Side chains at the interface of a nanobody and a winged helix-turn-helix regulator

The starting design was a 122-residue nanobody (VHH) modelled against a winged helix-turn-helix transcriptional regulator from Bacillus.

Target sequence: MTDIYRALADPHRRRILQMLSQHERTQSDLVAAFPISQPAIKKHIAILKEEELIEERRQGKFVFYRLNEKVYQYHFEKLKHEMELVLDDKLGRLKNYLEKGE

Starting design: QVQLQESGGGLVQAGGSLRLSCAASGNFRRIGSMGWYRQAPGKERELVAGIISFGYTEYADSVKGRFTISRDNAKNTVYLQMNSLKPEDTAVYYCAVKALLSPDDTEVYEYWGQGTQVTVSS

The predicted pose of the binder on its target:
Amino acid sequence: MTDIYRALADPHRRRILQMLSQHERTQSDLVAAFPISQPAIKKHIAILKEEELIEERRQGKFVFYRLNEKVYQYHFEKLKHEMELVLDDKLGRLKNYLEKGE
Amino acid sequence: QVQLQESGGGLVQAGGSLRLSCAASGNFRRIGSMGWYRQAPGKERELVAGIISFGYTEYADSVKGRFTISRDNAKNTVYLQMNSLKPEDTAVYYCAVKALLSPDDTEVYEYWGQGTQVTVSS
Repeated sequence: MTDIYRALADPHRRRILQMLSQHERTQSDLVAAFPISQPAIKKHIAILKEEELIEERRQGKFVFYRLNEKVYQYHFEKLKHEMELVLDDKLGRLKNYLEKGE
Repeated sequence: QVQLQESGGGLVQAGGSLRLSCAASGNFRRIGSMGWYRQAPGKERELVAGIISFGYTEYADSVKGRFTISRDNAKNTVYLQMNSLKPEDTAVYYCAVKALLSPDDTEVYEYWGQGTQVTVSS
């Protein structure tokens, strides 16, 4: 079971995902981007990997990360559905209409 | 190698404002995060504010709402606008940056300025 809500609770992890939505980046790129320690960034990366929100590939001495768009989309749709059950029939009906009309 | 040129410190009365600047120059592939740290006598150095190239910012709780960090990526320069200054803000302020020096090097290097004194009088 993924713990997507815990993974998304931290603002640094949300920023990492936003950076990776633009294009893949090296581990060094991510470490360099934030003013927090290198071990702290690596821990955030490990949490995102454990939840399968990002994928790792190695090329020589470089480690690259990219957003796992399928996993991200799955959790987004699941959350949207849960909100429709809780929040408001009108909002849920509108969202269902828009998704179905795709 | 990255060189940091700090400016903007000084003496100011409580309630006043100062603007710190720090320009990074030298031989590097890319400057990453930039930020300001401070150290008061007898205390540990603490992060005051940090900013990444895409504008995400982070502030110490003690300065939120009073200080604003910004950067000019074309000039590799970071600024700290300090408003509503308090005597407790008195410290040496250090600019710090993370840099990637070359395409073939995976190491992230951290560079520090010499420090600039900020003194807030009652």

Residues are numbered sequentially along each chain, not by an antibody scheme. All structures and binding changes came from computational prediction, not measurement.

The binder sat over a target helix and the following loop. In CDR1, Arg29 and Arg30 formed salt bridges with target Asp29, while Ser33 hydrogen-bonded to the target backbone, as did framework Tyr37. CDR2 reached target His12 and Arg15. In CDR3, Lys98 bonded to the target backbone, Leu100 and Val108 lay against the helix, and Thr106 met target Lys61 and Phe62. This design was the first incumbent, meaning the best so far, from which each mutant was made.

1. When G32A, K98Y and V108A were introduced, the predicted verdict for binding was severe impairment. Lys98 had bonded to the backbone of target Val31, Phe34 and Ile36, Val108 had covered the helix, and Gly32 had grazed target Ala32. The mutant had no reliable pose, and no single mutation could be blamed.

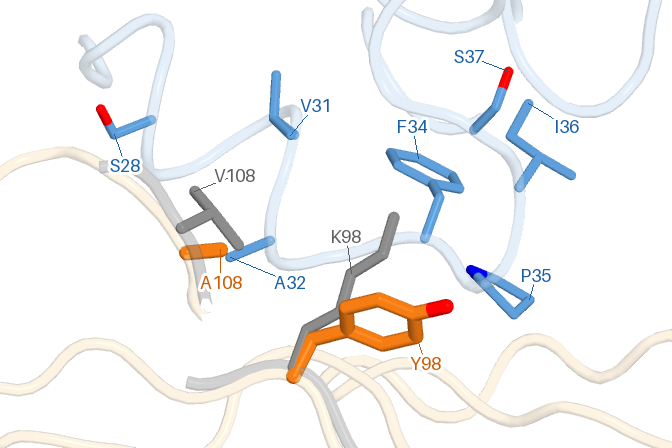
K98Y and V108A overlaid on the incumbent's pose near target Val31, Ala32 and Phe34, with old side chains gray, new ones orange and target residues blue. Dashes in these pictures mark polar contacts in a single prediction; the description keeps to bonds found in a majority of the models.

2. Under V108T, the modelled interaction was strongly disfavoured. Val108 had rested against target Ser28, Val31 and Ala32, and the mutant could not be placed confidently. Threonine has nearly valine's shape, so its hydroxyl probably suited this largely nonpolar patch poorly.

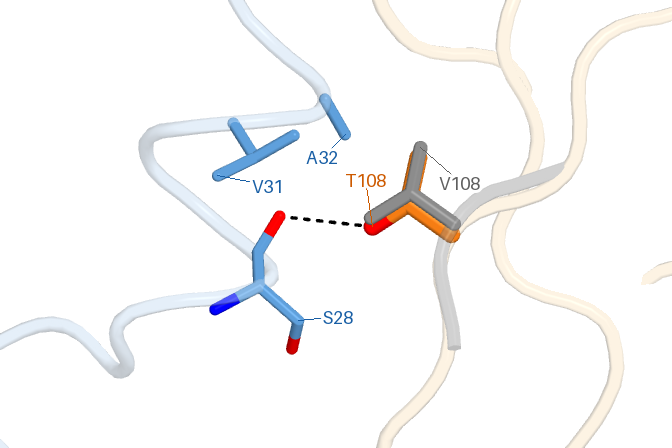
V108T beside target Ser28, Val31 and Ala32.

3. Predicted affinity following T106W fell far below the incumbent's. Thr106 had made a backbone hydrogen bond to target Ser28 and leaned on target Lys61 and Phe62. No dependable pose remained, perhaps because the indole was too bulky.

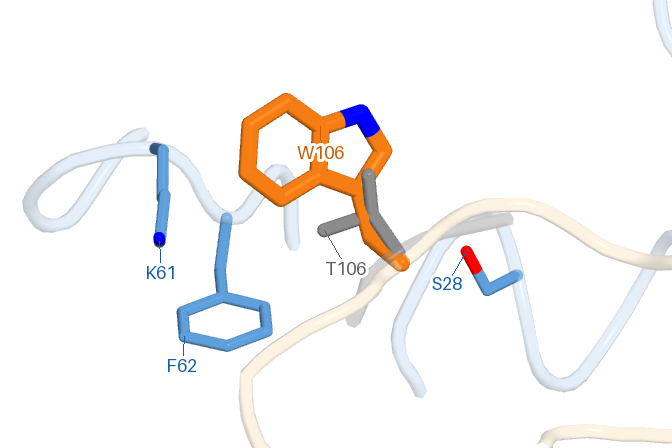
T106W beside target Ser28, Lys61 and Phe62.

4. For R30K, K98F and P103M, expected binding was much weaker than the incumbent's. Arg30 had paired with target Asp29, Lys98 had supplied hydrogen bonds that a phenyl ring cannot, and Pro103 had brushed target Phe62. With three changes and an uncertain pose, the cause stayed unresolved.

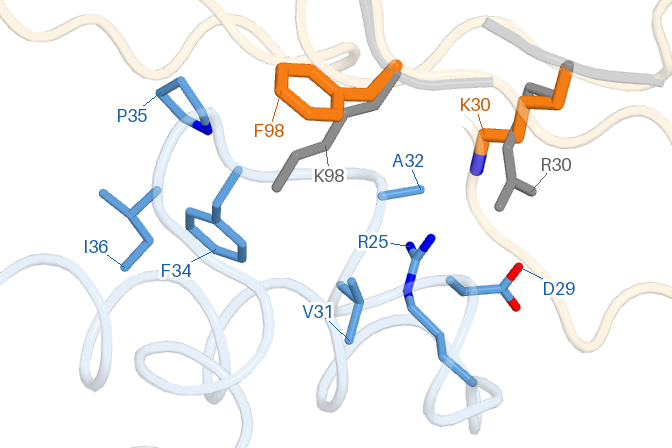
K98F and R30K overlaid on the incumbent's pose near target Asp29, Val31 and Phe34.

5. With R29W, R30N and G32S, the computed verdict was a large impairment. Both arginines that had paired with target Asp29 were gone, binder position 32 had gained a side chain, and no convincing pose emerged. Lost charge pairing or crowding could have been responsible.

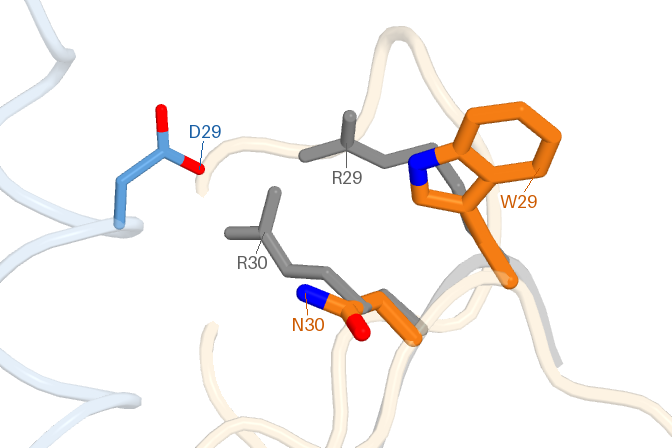
R29W and R30N overlaid on the incumbent's pose near target Asp29.

6. Under E58I, the predicted interaction was essentially unaffected. In CDR2, Glu58 had hydrogen-bonded to target His12 and lain against it. Isoleucine lost the bond but packed against target His12 and Pro35, which may have compensated. The mutation was not kept.

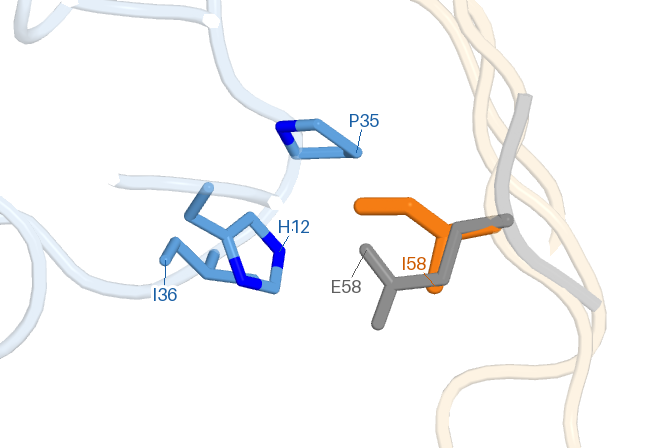
E58I beside target His12 and Pro35.

7. Modelled affinity following G32Y decreased sharply. Binder Gly32 had only skimmed target Ala32, and the mutant had no trustworthy placement. A large ring probably could not fit so near the helix, or CDR1 needed glycine's backbone freedom.

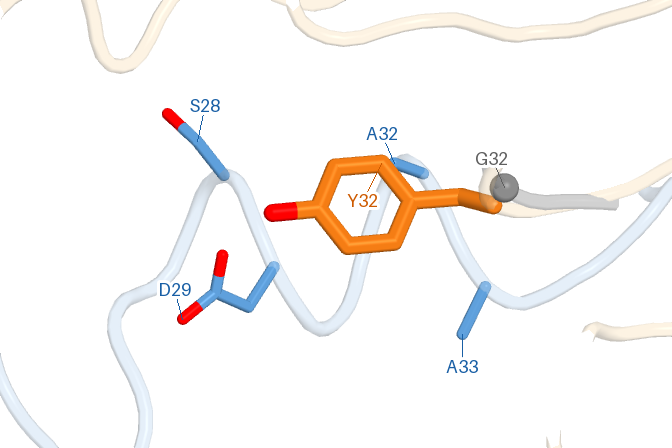
G32Y overlaid on the incumbent's pose near target Asp29 and Ala32.

8. For R29P, E58L and L100A, binding was expected to be far weaker. Arg29 had paired with target Asp29, Glu58 had bonded to target His12, and Leu100 had covered target Ser28 and Ala32. The new pose was uncertain. Tolerance of isoleucine at binder position 58 cast suspicion on the other two mutations, though neither was isolated.

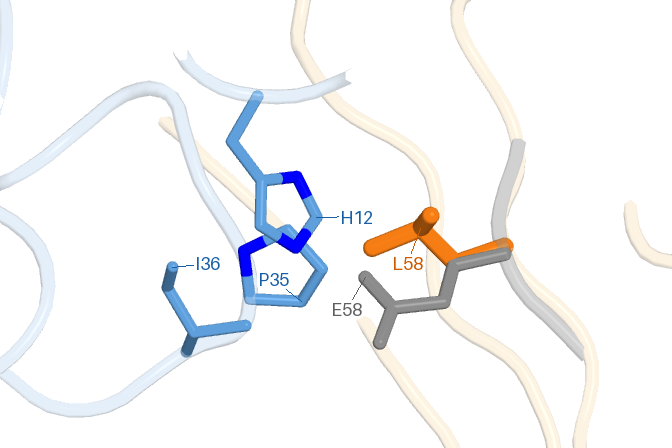
E58L beside target His12 and Pro35.

9. When D105W was introduced, the prediction was severe impairment. Asp105 in CDR3 had made only glancing contact with target Lys61, and the mutant could not be positioned reliably. The contacts did not explain so large a loss.

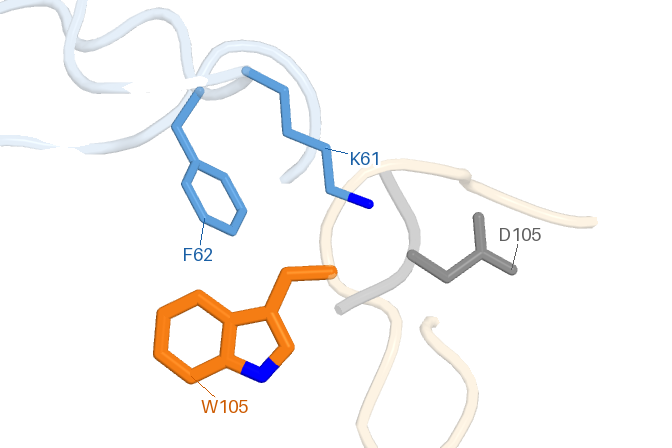
D105W beside target Lys61 and Phe62.

10. Under F54D, the computed interaction was favoured. Phe54 in CDR2 had scarcely reached target Met19, Gln22 and Arg25, whereas aspartate formed a salt bridge with target Arg15. Trading an underused hydrophobic ring for a complementary charge plausibly explained the gain. This mutant became the incumbent.

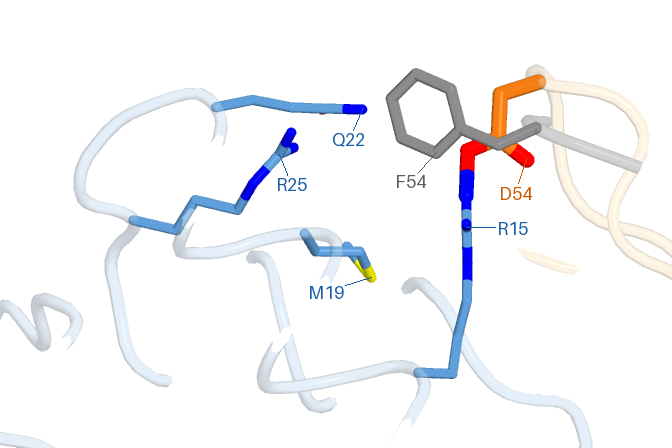
F54D among target Arg15, Met19, Gln22 and Arg25.

11. Predicted affinity following E58S decreased relative to the new incumbent. Serine lost the hydrogen bond to target His12 and hardly reached target Pro35, which also lost its packing with binder Leu47. Taken with E58I, this suggested that the position needed enough bulk to fill the space.

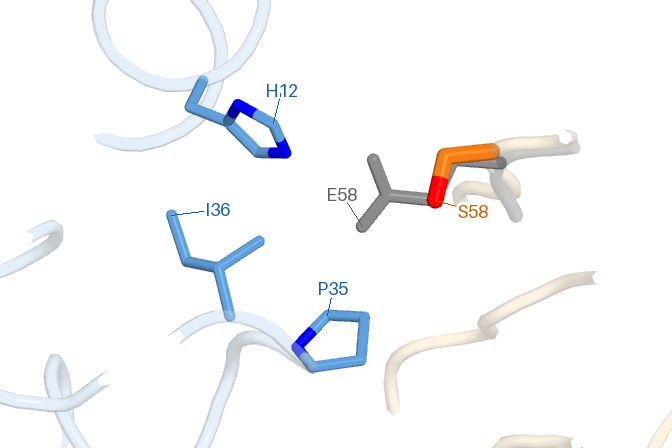
E58S beside target His12 and Pro35.

12. For S33A, K98E and D105N, expected binding was far weaker than the incumbent's. Ser33 and Lys98 had bonded to the target backbone, and Asp105 had grazed target Lys61. No reliable pose remained. Glutamate facing backbone carbonyl oxygens was a plausible cause, but was never tested alone.

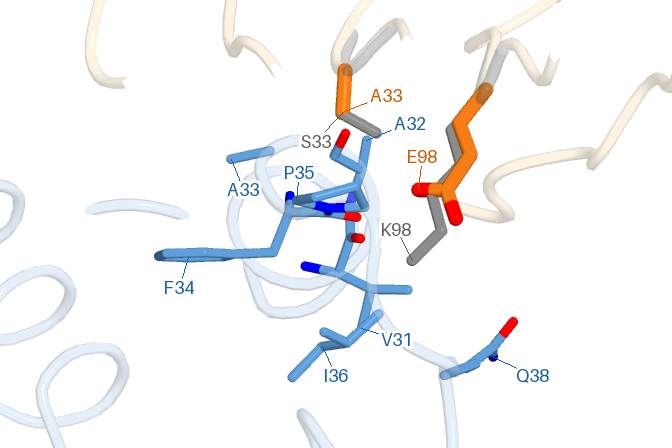
K98E and S33A overlaid on the incumbent's pose near target Val31, Ala32, Phe34 and Ile36.

13. With T106P, the predicted verdict was improvement. Proline kept the backbone hydrogen bond to target Ser28 and the packing against target Lys61 and Phe62, so contacts alone did not explain the gain. Its ring may have steadied CDR3 in a suitable shape. The mutation was carried forward with F54D.

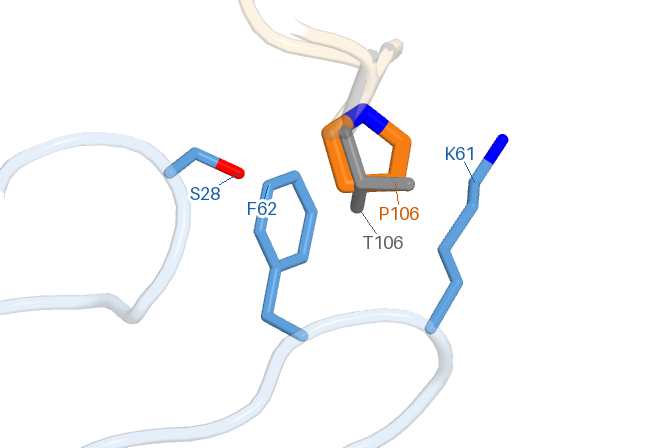
T106P beside target Ser28, Lys61 and Phe62.

14. Under D104S, the modelled interaction was about the same. In this comparison, aspartate and serine both merely brushed target Lys61 and Phe62, suggesting that the side chain contributed little. The incumbent kept Asp104.

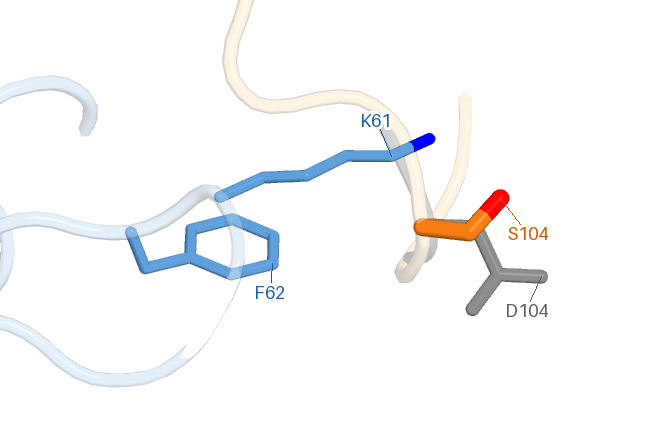
D104S beside target Lys61 and Phe62.

15. Computed affinity following R30N, S33A and I52A increased. Asn30 gave up the salt bridge to target Asp29. Binder Ala33 lost serine's side-chain hydrogen bonds but kept its backbone bond to target Ala32 and its packing against target Phe34 and Pro35. Ile52 had rested on target Ala33, whereas Ala52 only grazed that residue and target Arg15. These losses did not explain the gain, and no one mutation could be credited. All three entered the incumbent.

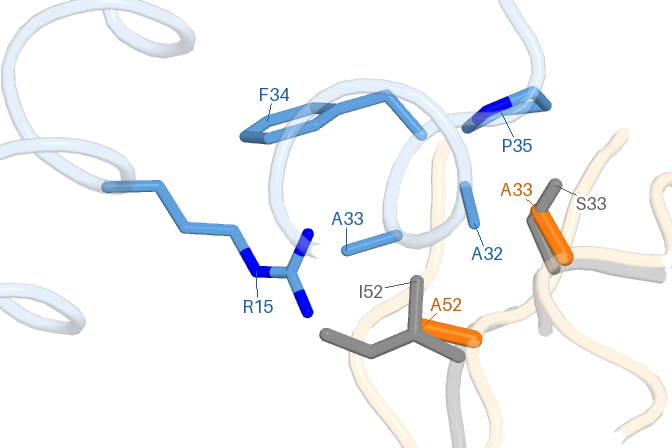
S33A and I52A near target Arg15, Ala32, Ala33, Phe34 and Pro35.

16. For G32A, binding was expected to be weaker than the incumbent's. The new methyl packed against target Ala32, which glycine had only skimmed, and binder Glu110 gained a hydrogen bond to target Gln38. However, binder Ala33 lost its packing with target Pro35, so even this small addition may have displaced CDR1.

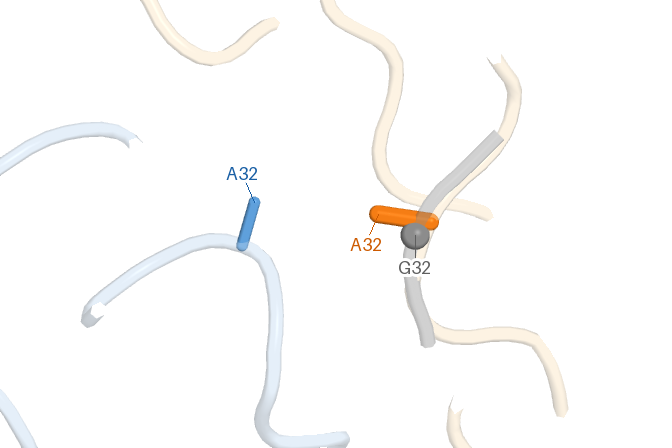
G32A beside target Ala32.

17. When K98L was introduced, the prediction was no appreciable change. Leucine lost the hydrogen bonds to target Val31, Phe34 and Ile36 but still lay against target Ala32, while binder Leu100 no longer did. Those bonds therefore seemed dispensable here, perhaps because burying lysine's charge offset their benefit. The incumbent kept Lys98.

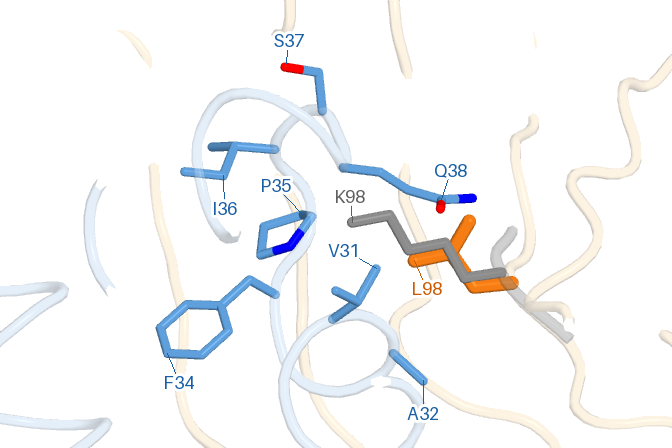
K98L beside target Val31, Ala32, Phe34 and Ile36.

18. Under E110S, the computed interaction was practically unaffected. Glu110 had lightly touched target Gln38, and serine made no lasting contact. Binder Val108 also lost its backbone bond to that glutamine, suggesting that this edge mattered little. The mutation was not retained.

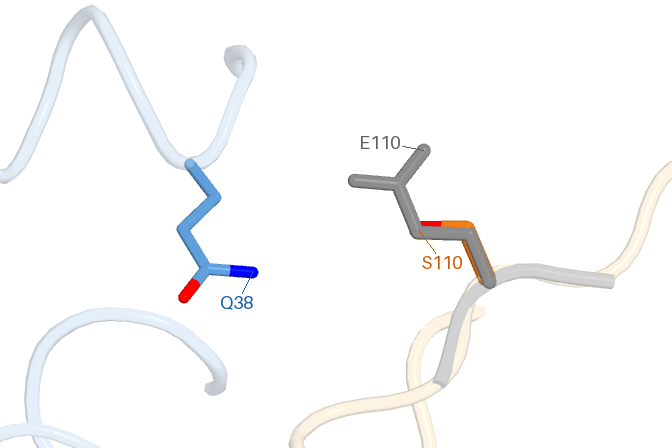
E110S beside target Gln38.

19. Predicted affinity following K98H, D104E and V108N decreased. His98 packed against target Val31 and Ala32 without lysine's hydrogen bonds, and Glu104 lacked the backbone bond that Asp104 had made to target Lys61. Asn108 stayed on the helix but lost target Gln38, while binder Leu100 gained contact with target Ser28. A polar group at position 108 was a likely contributor, given V108T, though the mutations were not separated.

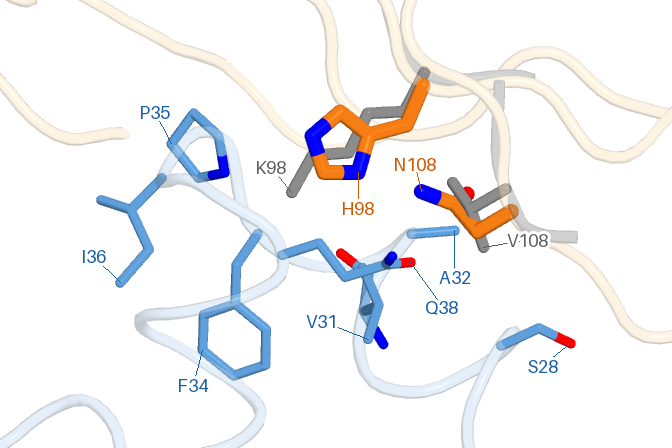
K98H and V108N near target Ser28, Val31, Ala32 and Gln38.

The best design overall was mutant 15, carrying R30N, S33A, I52A, F54D and T106P. It was predicted to bind far better than the start, with a confidently modelled interface.

Final design: QVQLQESGGGLVQAGGSLRLSCAASGNFRNIGAMGWYRQAPGKERELVAGIASDGYTEYADSVKGRFTISRDNAKNTVYLQMNSLKPEDTAVYYCAVKALLSPDDPEVYEYWGQGTQVTVSS

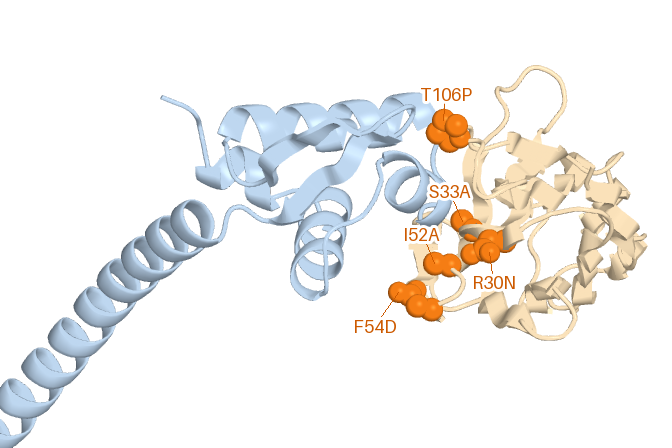
The final complex, with the target pale blue, the binder pale orange and side chains that differ from the start as orange spheres.

The predictions favoured a binder that covered the target helix around Val31 and Ala32 with nonpolar side chains, notably Val108, accompanied by Leu100. They preferred glycine at binder position 32, next to a small residue at 33 that bonded backbone to backbone with target Ala32. Around this centre, they favoured an acidic Asp54 facing target Arg15, a compact Pro106 against target Lys61 and Phe62, and enough bulk at position 58 to reach target His12 and Pro35. Lysine and leucine served about equally at binder position 98.

The changes to avoid in the binder, by the same predictions, were polarity at 108, added bulk at 32, tryptophan at 105 or 106, and a side chain as short as serine at 58.